Fitting a nanobody to an acyl carrier protein

An exposed greasy patch ringed by charges poses an awkward chemical problem. A binder must cover the hydrocarbon without stripping water from charged groups it cannot pair. The target here, an acyl carrier protein from Actinomycetes, offered such a site, largely on its helices. All structures and effects that follow were computed, with predicted interfaces standing in for measurements.

The target: MTASPVSRTELRELIADVLDIETASLTDEVRFVEDLHVDSLIALELAVTLERRYQIKVEEAEVVGLHKLPDVYHLLDTKLASA

The starting nanobody: QVQLQESGGGLVQAGGSLRLSCAASGNIDYIIWMGWYRQAPGKERELVASITYRGRTEYADSVKGRFTISRDNAKNTVYLQMNSLKPEDTAVYYCAADAYTLDSSGRLVRGGYDYWGQGTQVTVSS

Computed backbone of the complex, before any changes:
């Protein structure tokens, strides 16, 4: 049985593109704020991009909890499973 | 409080070009995302092209290589250059946006519900 409709590879590529970095630089351990210097405007752009791509709603409180790539994957997995 | 005004639609021969504009006005500090949707009669509205504040673009497969989206952040305006138009591009084109304002403490507040323009007709004759 396929466990999740969200491809980790596609998600990594999407987020790297939004952040304007090389995909290889976006590992599971890289921190958005501390390592990549994501500010609030960039974080909102990421959230809106995810909402439009995956047809979900992302609350501001949920954005605060997105520190690394796996956090984004978990959020999407949760949002799409509860649909 | 936010209004989107589309322009540039019309009738054009297949193979021709049109340029759509969408100007946003009202109480806006940032437009994080803008996009063009289209809806042909009897069909669902579909995303055609989008662009973010920092310039990241996405396109529907059916328009890649023919359409180009661009934006002027200072004017809160997005443009859709449509080249090599085909009869199947015939639709009402709608501009959409996610807009944010700054509150009194300087925080970005999501005021960007689904803002939509009234639509502009594009008709491509063979």
């Amino acid at each position: 049985m396929t466990a999740s409709p969200v491809s980790r590879t596609e998600l990594r590529e999407l987020i790297a593109d939004v952040l304007d970095i090389e995909t290889a630089s976006l590992t599971d351990e890289v921190r958005f704020v501390e390592d990549l210097h994501v500010d609030s405007l960039i974080a909102l752009e990421l959230a809106v991009t995810l909402e439009r791509r995956y047809q979900i709603k992302v609350e501001e409180a949920e954005v605060v909890g997105l520190h690394k790539l796996p956090d984004v994957y978990h959020l999407l997995d949760t949002k799409l499973a509860s649909a | 409080q936010v209004q989107l005004q589309e322009s540039g639609g019309g009738l054009v021969q297949a193979g021709g070009s049109l340029r759509l504009s969408c100007a946003a006005s009202g109480n806006i500090d940032y437009i994080i995302w803008m996009g063009w949707y289209r809806q042909a009669p009897g069909k669902e509205r579909e995303l055609v092209a989008s662009i973010t504040y920092r310039g990241r673009t996405e396109y529907a497969d059916s328009v890649k290589g023919r359409f180009t989206i661009s934006r002027d952040n200072a004017k809160n305006t997005v443009y859709l250059q449509m080249n090599s138009l085909k009869p199947e591009d015939t639709a009402v084109y709608y501009c959409a946006a996610d807009a944010y304002t700054l509150d009194s403490s300087g925080r970005l507040v999501r005021g960007g519900y689904d803002y939509w323009g009234q639509g502009t007709q594009v008709t491509v004759s063979s």

Numbering ran sequentially along each chain, without an antibody scheme. Each step altered the best design so far, called the reference, which was initially the starting nanobody.

We begin with Ile32Val, Leu108Glu and Asp114Arg. Ile32, in the binder's CDR1 loop, lay against target Glu45 and Val48. In CDR3, Leu108 covered target Leu44, while Asp114 grazed target Arg52 and Lys57. The sequence containing these substitutions was predicted to bind more loosely. No reliable pose emerged. Putting charge against a leucine, or arginine near positive residues, could have hurt, but the causes were inseparable.

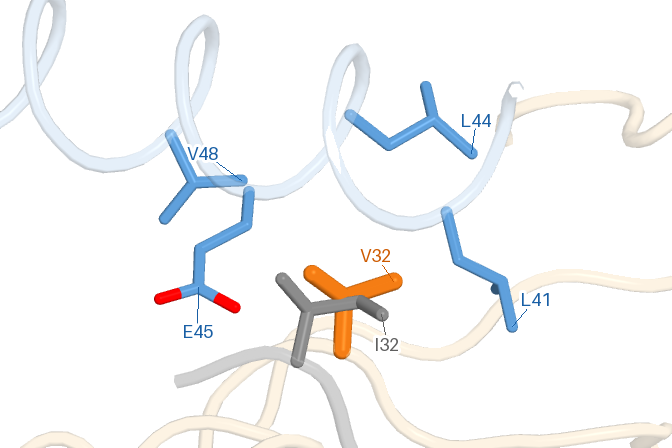
Ile32Val near target Leu41, Leu44, Glu45 and Val48, with the old side chain gray, the new one orange and target residues blue. Dashes in these pictures mark polar contacts in a single prediction; the description keeps to bonds found in a majority of the models.

Next came Glu58Lys in CDR2, where the glutamate had formed a salt bridge with target Arg53. In the prediction, it seemed to leave affinity intact. The lysine paired with target Asp17 instead, and binder Arg54 gained a salt bridge to target Glu45. With both signs of charge within reach, position 58 apparently just traded partners. The reference stayed.

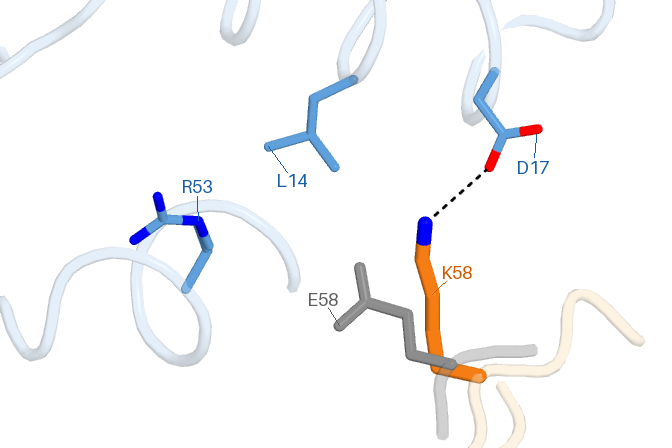
Glu58Lys beside target Leu14, Asp17 and Arg53.

Step three combined Tyr30His, Arg54Leu and Asp98Asn. Tyr30 in CDR1 rested on target Leu41. Arg54 in CDR2 touched target Ile42 and hydrogen-bonded to Glu45 and the Val18 backbone. Asp98 in CDR3 met target Val48 and paired with Arg52. Once these were introduced, the nanobody became a weaker binder in the model, with no dependable placement. Leucine lacks arginine's side-chain hydrogen bonding, one possible cause among several.

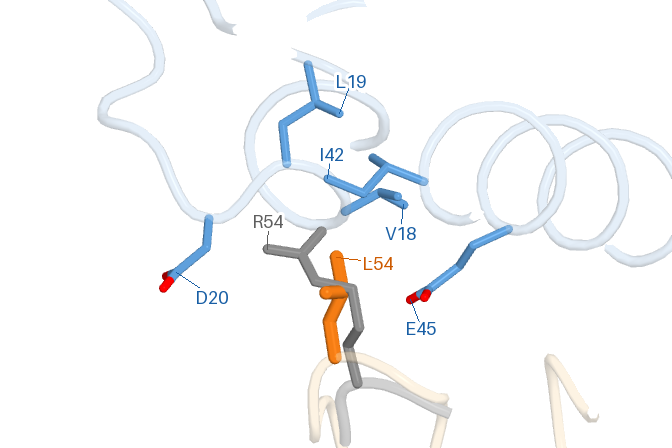
Arg54Leu among target Val18, Asp20, Ile42 and Glu45.

Tyr30Phe then removed only the hydroxyl from the ring lying on target Leu41. With it, the binder's predicted hold was essentially unchanged. Phenylalanine kept the contact, suggesting that the hydroxyl contributed little. Elsewhere, binder Asp98 now sat near the like charge of target Glu51. Tyrosine was retained.

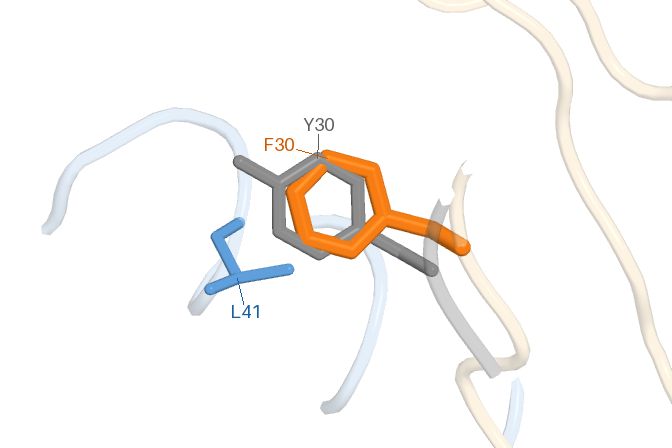
Tyr30Phe next to target Leu41.

Step five was Asp98Gln, replacing the aspartate that touched target Val48 and formed a salt bridge with Arg52. The sequence containing it was predicted to bind more tightly. Glutamine stayed on Val48 and hydrogen-bonded to both Glu51 and Arg52 of the target, while binder Tyr100 and Arg110 gained contacts with target Glu60. A neutral amide can both donate and accept hydrogen bonds, which probably suited these oppositely charged neighbours. This became the reference.

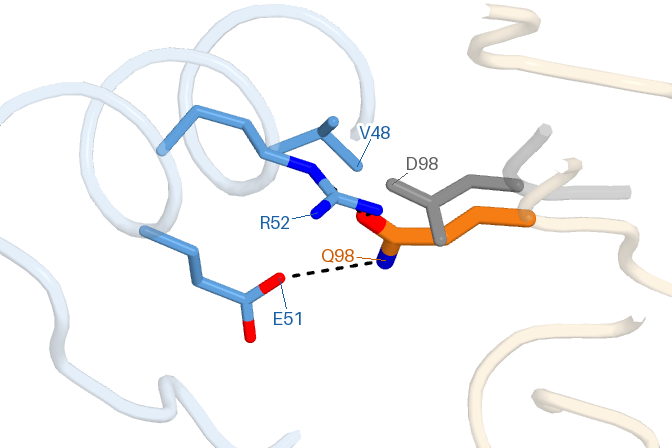
Asp98Gln with target Val48, Glu51 and Arg52.

Leu108Phe enlarged a CDR3 side chain that now covered target Leu41 and Leu44. It seemed to leave computed affinity intact. The ring kept those contacts and reached target Ser40, so there appeared to be room for bulk but little reward for it alone. The reference did not change.

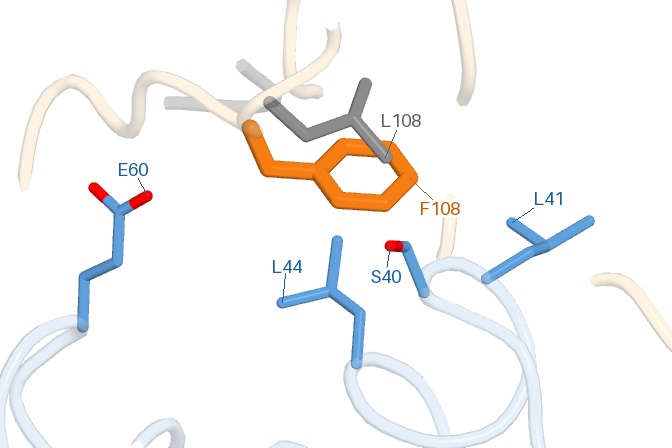
Leu108Phe near target Ser40, Leu41 and Leu44.

Step seven brought Ile32Tyr, Trp33Asp and Arg54Phe. Ile32 sat against target Leu44, Glu45 and Val48, its CDR1 neighbour Trp33 lay over target Val48 and Arg52, and Arg54 bonded to target Val18 and Glu45. Once they were introduced, the design became a much weaker binder by prediction, and could not be placed convincingly. Crowding at 32, lost aromatic cover at 33 and lost hydrogen bonds at 54 were all plausible reasons.

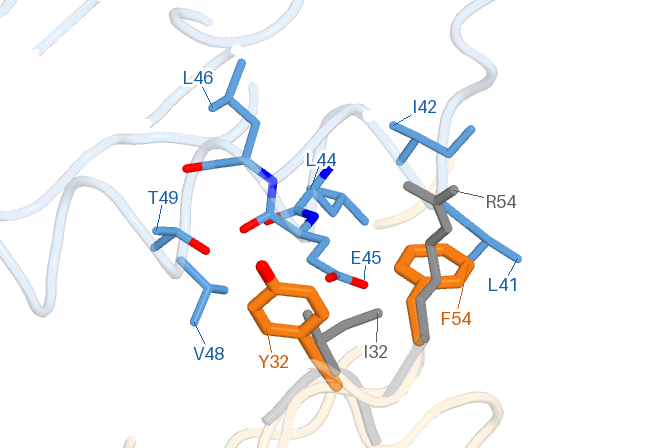
Arg54Phe and Ile32Tyr laid onto the earlier design's pose, near target Ile42, Leu44, Glu45 and Val48.

Ile32Ala, Trp33Leu and Arg107Thr followed, shrinking the same CDR1 pair over target Val48 and replacing a CDR3 arginine that had no lasting contact. With these, the modelled hold loosened sharply, and the pose was uncertain. Reduced cover of the target's helix seemed the likeliest cause, although no substitution was isolated.

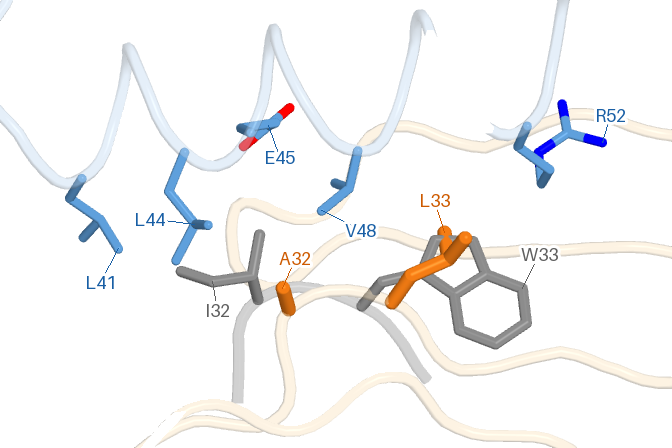
Ile32Ala and Trp33Leu facing target Leu44, Glu45, Val48 and Arg52.

Step nine tried Ile32Val alone, trimming one carbon from the side chain against target Leu44, Glu45 and Val48. The sequence containing it was predicted to bind more loosely. Valine touched the same residues, yet binder Arg54 lost its backbone hydrogen bond to target Glu45, and binder Tyr100 and Arg110 lost contacts with target Glu60. Isoleucine's exact shape may therefore have helped seat the other loops, and it stayed.

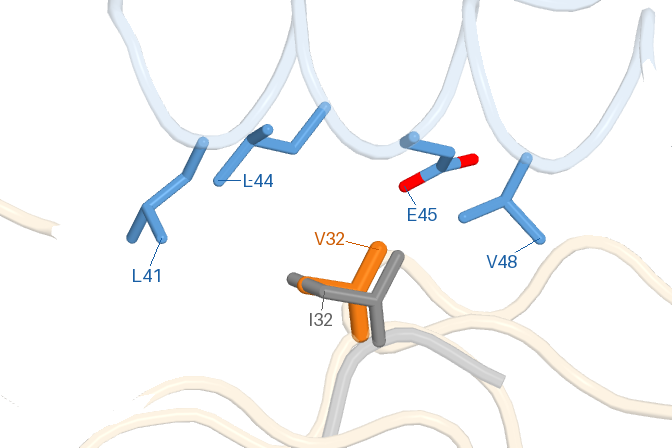
Ile32Val against target Leu44, Glu45 and Val48.

Tyr113Leu replaced a CDR3 ring that leaned on target Lys57. In the model, it seemed to leave affinity intact. Leucine made no persistent contact, implying that this peripheral touch was worth little. The reference was kept.

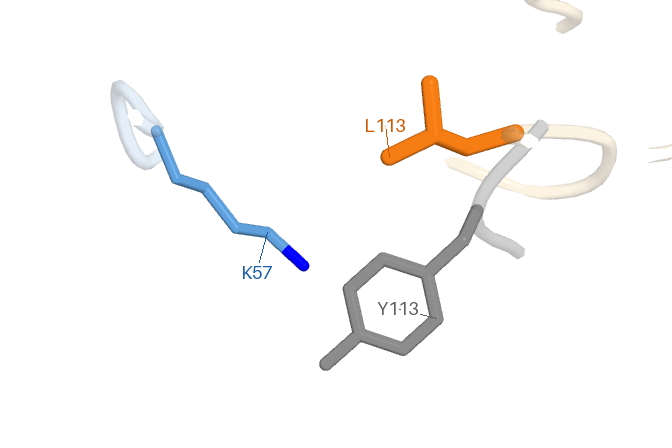
Tyr113Leu beside target Lys57.

Tyr30Gly then removed the whole side chain resting on target Leu41. Once it was introduced, the nanobody became a weaker predicted binder, without a trustworthy pose. Since phenylalanine had been tolerated, the ring probably mattered, though glycine could also have made the loop too flexible.

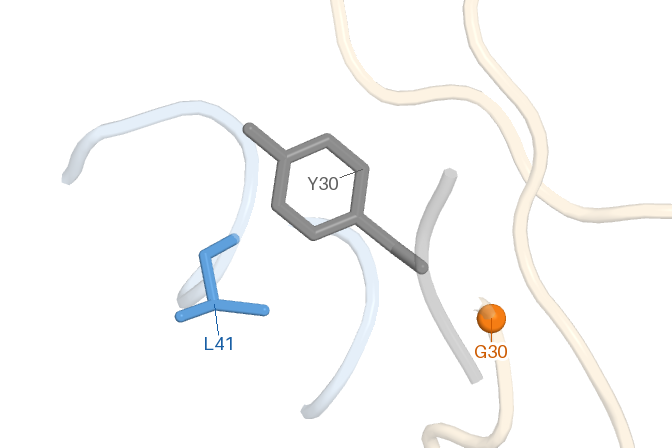
Tyr30Gly near target Leu41.

Step twelve joined Tyr30Glu, Tyr53Leu and Tyr100Phe. Tyr30 and CDR2's Tyr53 both touched target Leu41, and Tyr100 in CDR3 touched target Leu44 and Glu60. With these substitutions, the computed hold loosened. Glu30 made no stable contact, Leu53 stayed on Leu41, and Phe100 only brushed Leu41 and Leu44. Binder Gln98 lost its hydrogen bonds and Ile32 left target Glu45, despite new contacts from binder Arg54, Val109 and Arg110. Uncovering Leu41 at position 30 would fit the glycine result, but the blame could have been shared.

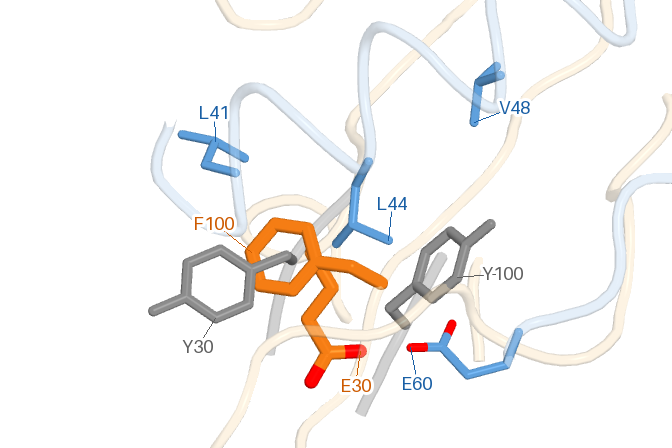
Tyr100Phe and Tyr30Glu with target Leu41, Leu44, Val48 and Glu60.

Then came Tyr30Gly with Arg56Pro and Arg107Lys. Tyr30 covered target Leu41, Arg56 in CDR2 paired with target Asp17 and touched Val18, and Arg107 had no regular partner. The sequence containing them was predicted to bind far more loosely, and no credible complex formed. Glycine had already been costly alone; proline may have added to that by abandoning Asp17 and constraining the backbone.

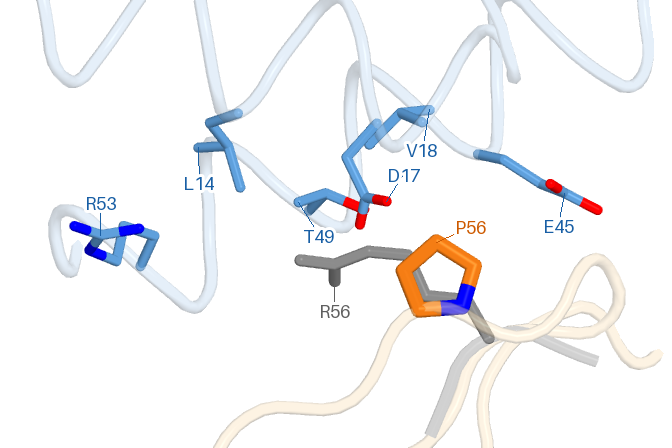
Arg56Pro near target Asp17, Val18 and Arg53.

Step fourteen was Ile32Leu, Arg56Met and Gln98Leu. Ile32 met target Leu44, Glu45 and Val48, Arg56 paired with target Asp17, and Gln98 hydrogen-bonded to target Glu51 and Arg52. Together they seemed to diminish predicted affinity greatly, leaving the binder's position unresolved. Nonpolar groups may have left target charges unpartnered, and leucine's different branching may have fitted poorly at 32.

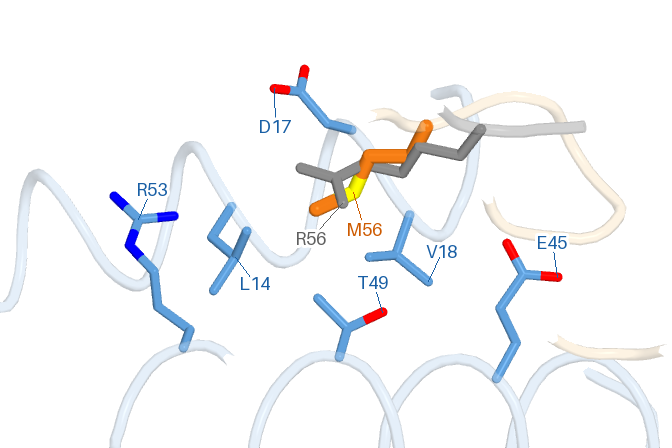
Arg56Met near target Asp17, Val18 and Arg53.

Tyr100Phe, Leu108Phe and Gly111Leu all fell in CDR3. Tyr100 touched target Leu44 and Glu60, Leu108 covered target Leu41 and Leu44, and Gly111 had no steady contact. Once they were introduced, the design became a tighter binder in the prediction, and the new reference. Phe100 lay on target Leu44 and Val48, Phe108 added target Ser40, and Leu111 found no lasting partner. Binder Gln98 lost its hydrogen bonds, as did the Arg110 backbone to target Glu60. Better nonpolar packing or a stiffer loop may have compensated. Phe108 alone had been neutral and Phe100 had appeared in a losing set, so the credit belonged to the combination.

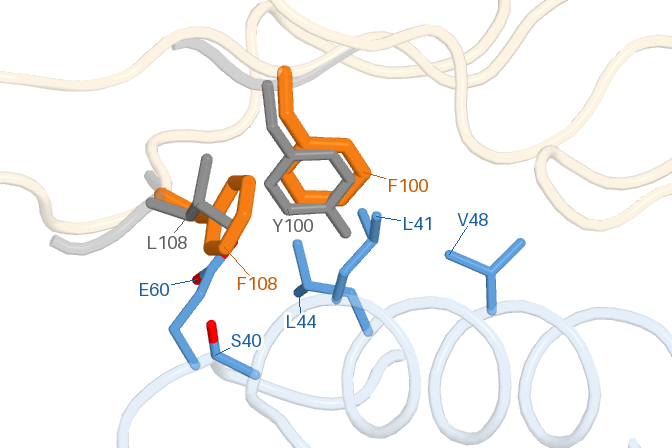
Leu108Phe and Tyr100Phe over target Ser40, Leu41, Leu44 and Val48.

Step sixteen made Arg56His, Phe100Leu and Leu102Arg. Arg56 lay on target Asp17 and Val18, with a salt bridge to the aspartate. Phe100 covered target Leu44 and Val48, and Leu102 in CDR3 had no consistent contact. With these, the modelled hold tightened, and the variant became the reference. His56 kept both neighbours and hydrogen-bonded to Asp17, Leu100 kept only Leu44, and Arg102 stayed unengaged. Binder Tyr53 traded target Leu41 for a backbone hydrogen bond to Glu45. Binder Val109 and Arg110 gained packing on target Glu60 and Leu44 respectively, while Ile32 left target Val48 and Phe108 left Ser40. Histidine may have served Asp17 without placing a full positive charge near target Arg53, but its share was unknown.

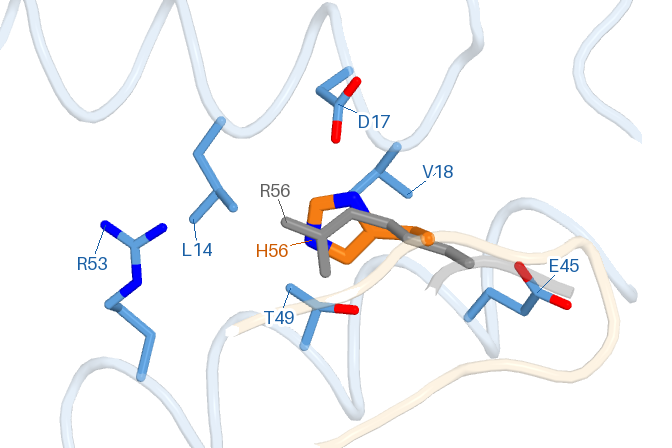
Arg56His beside target Asp17, Val18 and Arg53.

Ile32Gly, Leu100Phe and Arg110Leu came next. Ile32 touched target Leu44 and Glu45, and Leu100 touched Leu44. Arg110 in CDR3 also lay on Leu44, formed salt bridges with target Glu51 and Glu60, and hydrogen-bonded to the backbone of Val58 in a target loop. The sequence containing these substitutions was predicted to bind much more loosely, with no secure pose. Phenylalanine had been accommodated at 100 before, so suspicion fell on the emptied position 32 and the lost arginine.

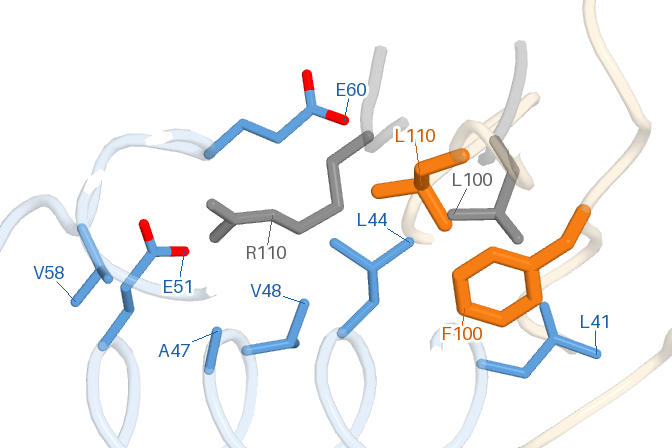
Arg110Leu and Leu100Phe among target Leu44, Glu51, Val58 and Glu60.

The best design overall was thus the one from step sixteen, carrying Arg56His, Asp98Gln, Tyr100Leu, Leu102Arg, Leu108Phe and Gly111Leu. Its predicted binding was far better than the starting nanobody's, although confidence in its interface was only moderate.

Its sequence: QVQLQESGGGLVQAGGSLRLSCAASGNIDYIIWMGWYRQAPGKERELVASITYRGHTEYADSVKGRFTISRDNAKNTVYLQMNSLKPEDTAVYYCAAQALTRDSSGRFVRLGYDYWGQGTQVTVSS

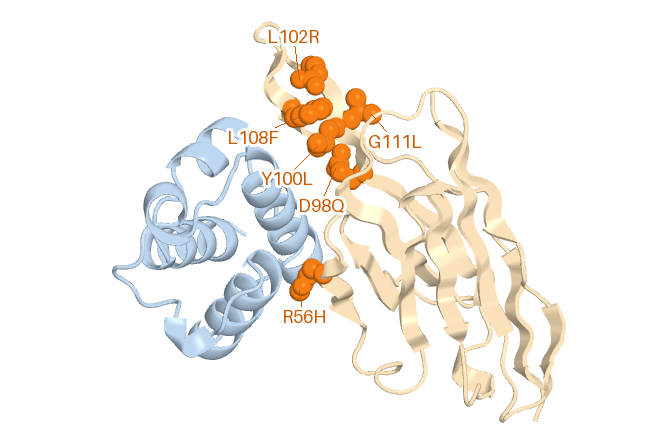
The whole final complex, with the target pale blue, the binder pale orange and side chains that differ from the start as orange spheres.

So what did this target want? The predictions favored well-fitted nonpolar cover for its Leu41, Leu44 and Val48. On the binder, that meant an aromatic ring at 30, isoleucine at 32, and leucine or phenylalanine at 100 and 108. Trp33 also served, though it was never changed alone. At 98, they favored glutamine over aspartate beside the target's Glu51 and Arg52, even though its hydrogen bonds did not survive later steps.

Around that patch, the favored design supplied polar partners. Binder Thr52 and Arg54 met target Glu45, His56 met target Asp17, Arg110 met target Glu51 and Glu60, and framework Tyr37 and CDR3 Asp114 met target Arg52. Binder positions 58 and 113 tolerated the changes tried. The predictions argued most directly against shrinking Ile32 or removing the ring at 30 and, from combined substitutions only, against putting charge on the greasy patch or nonpolar side chains at 54, 56, 98 and 110.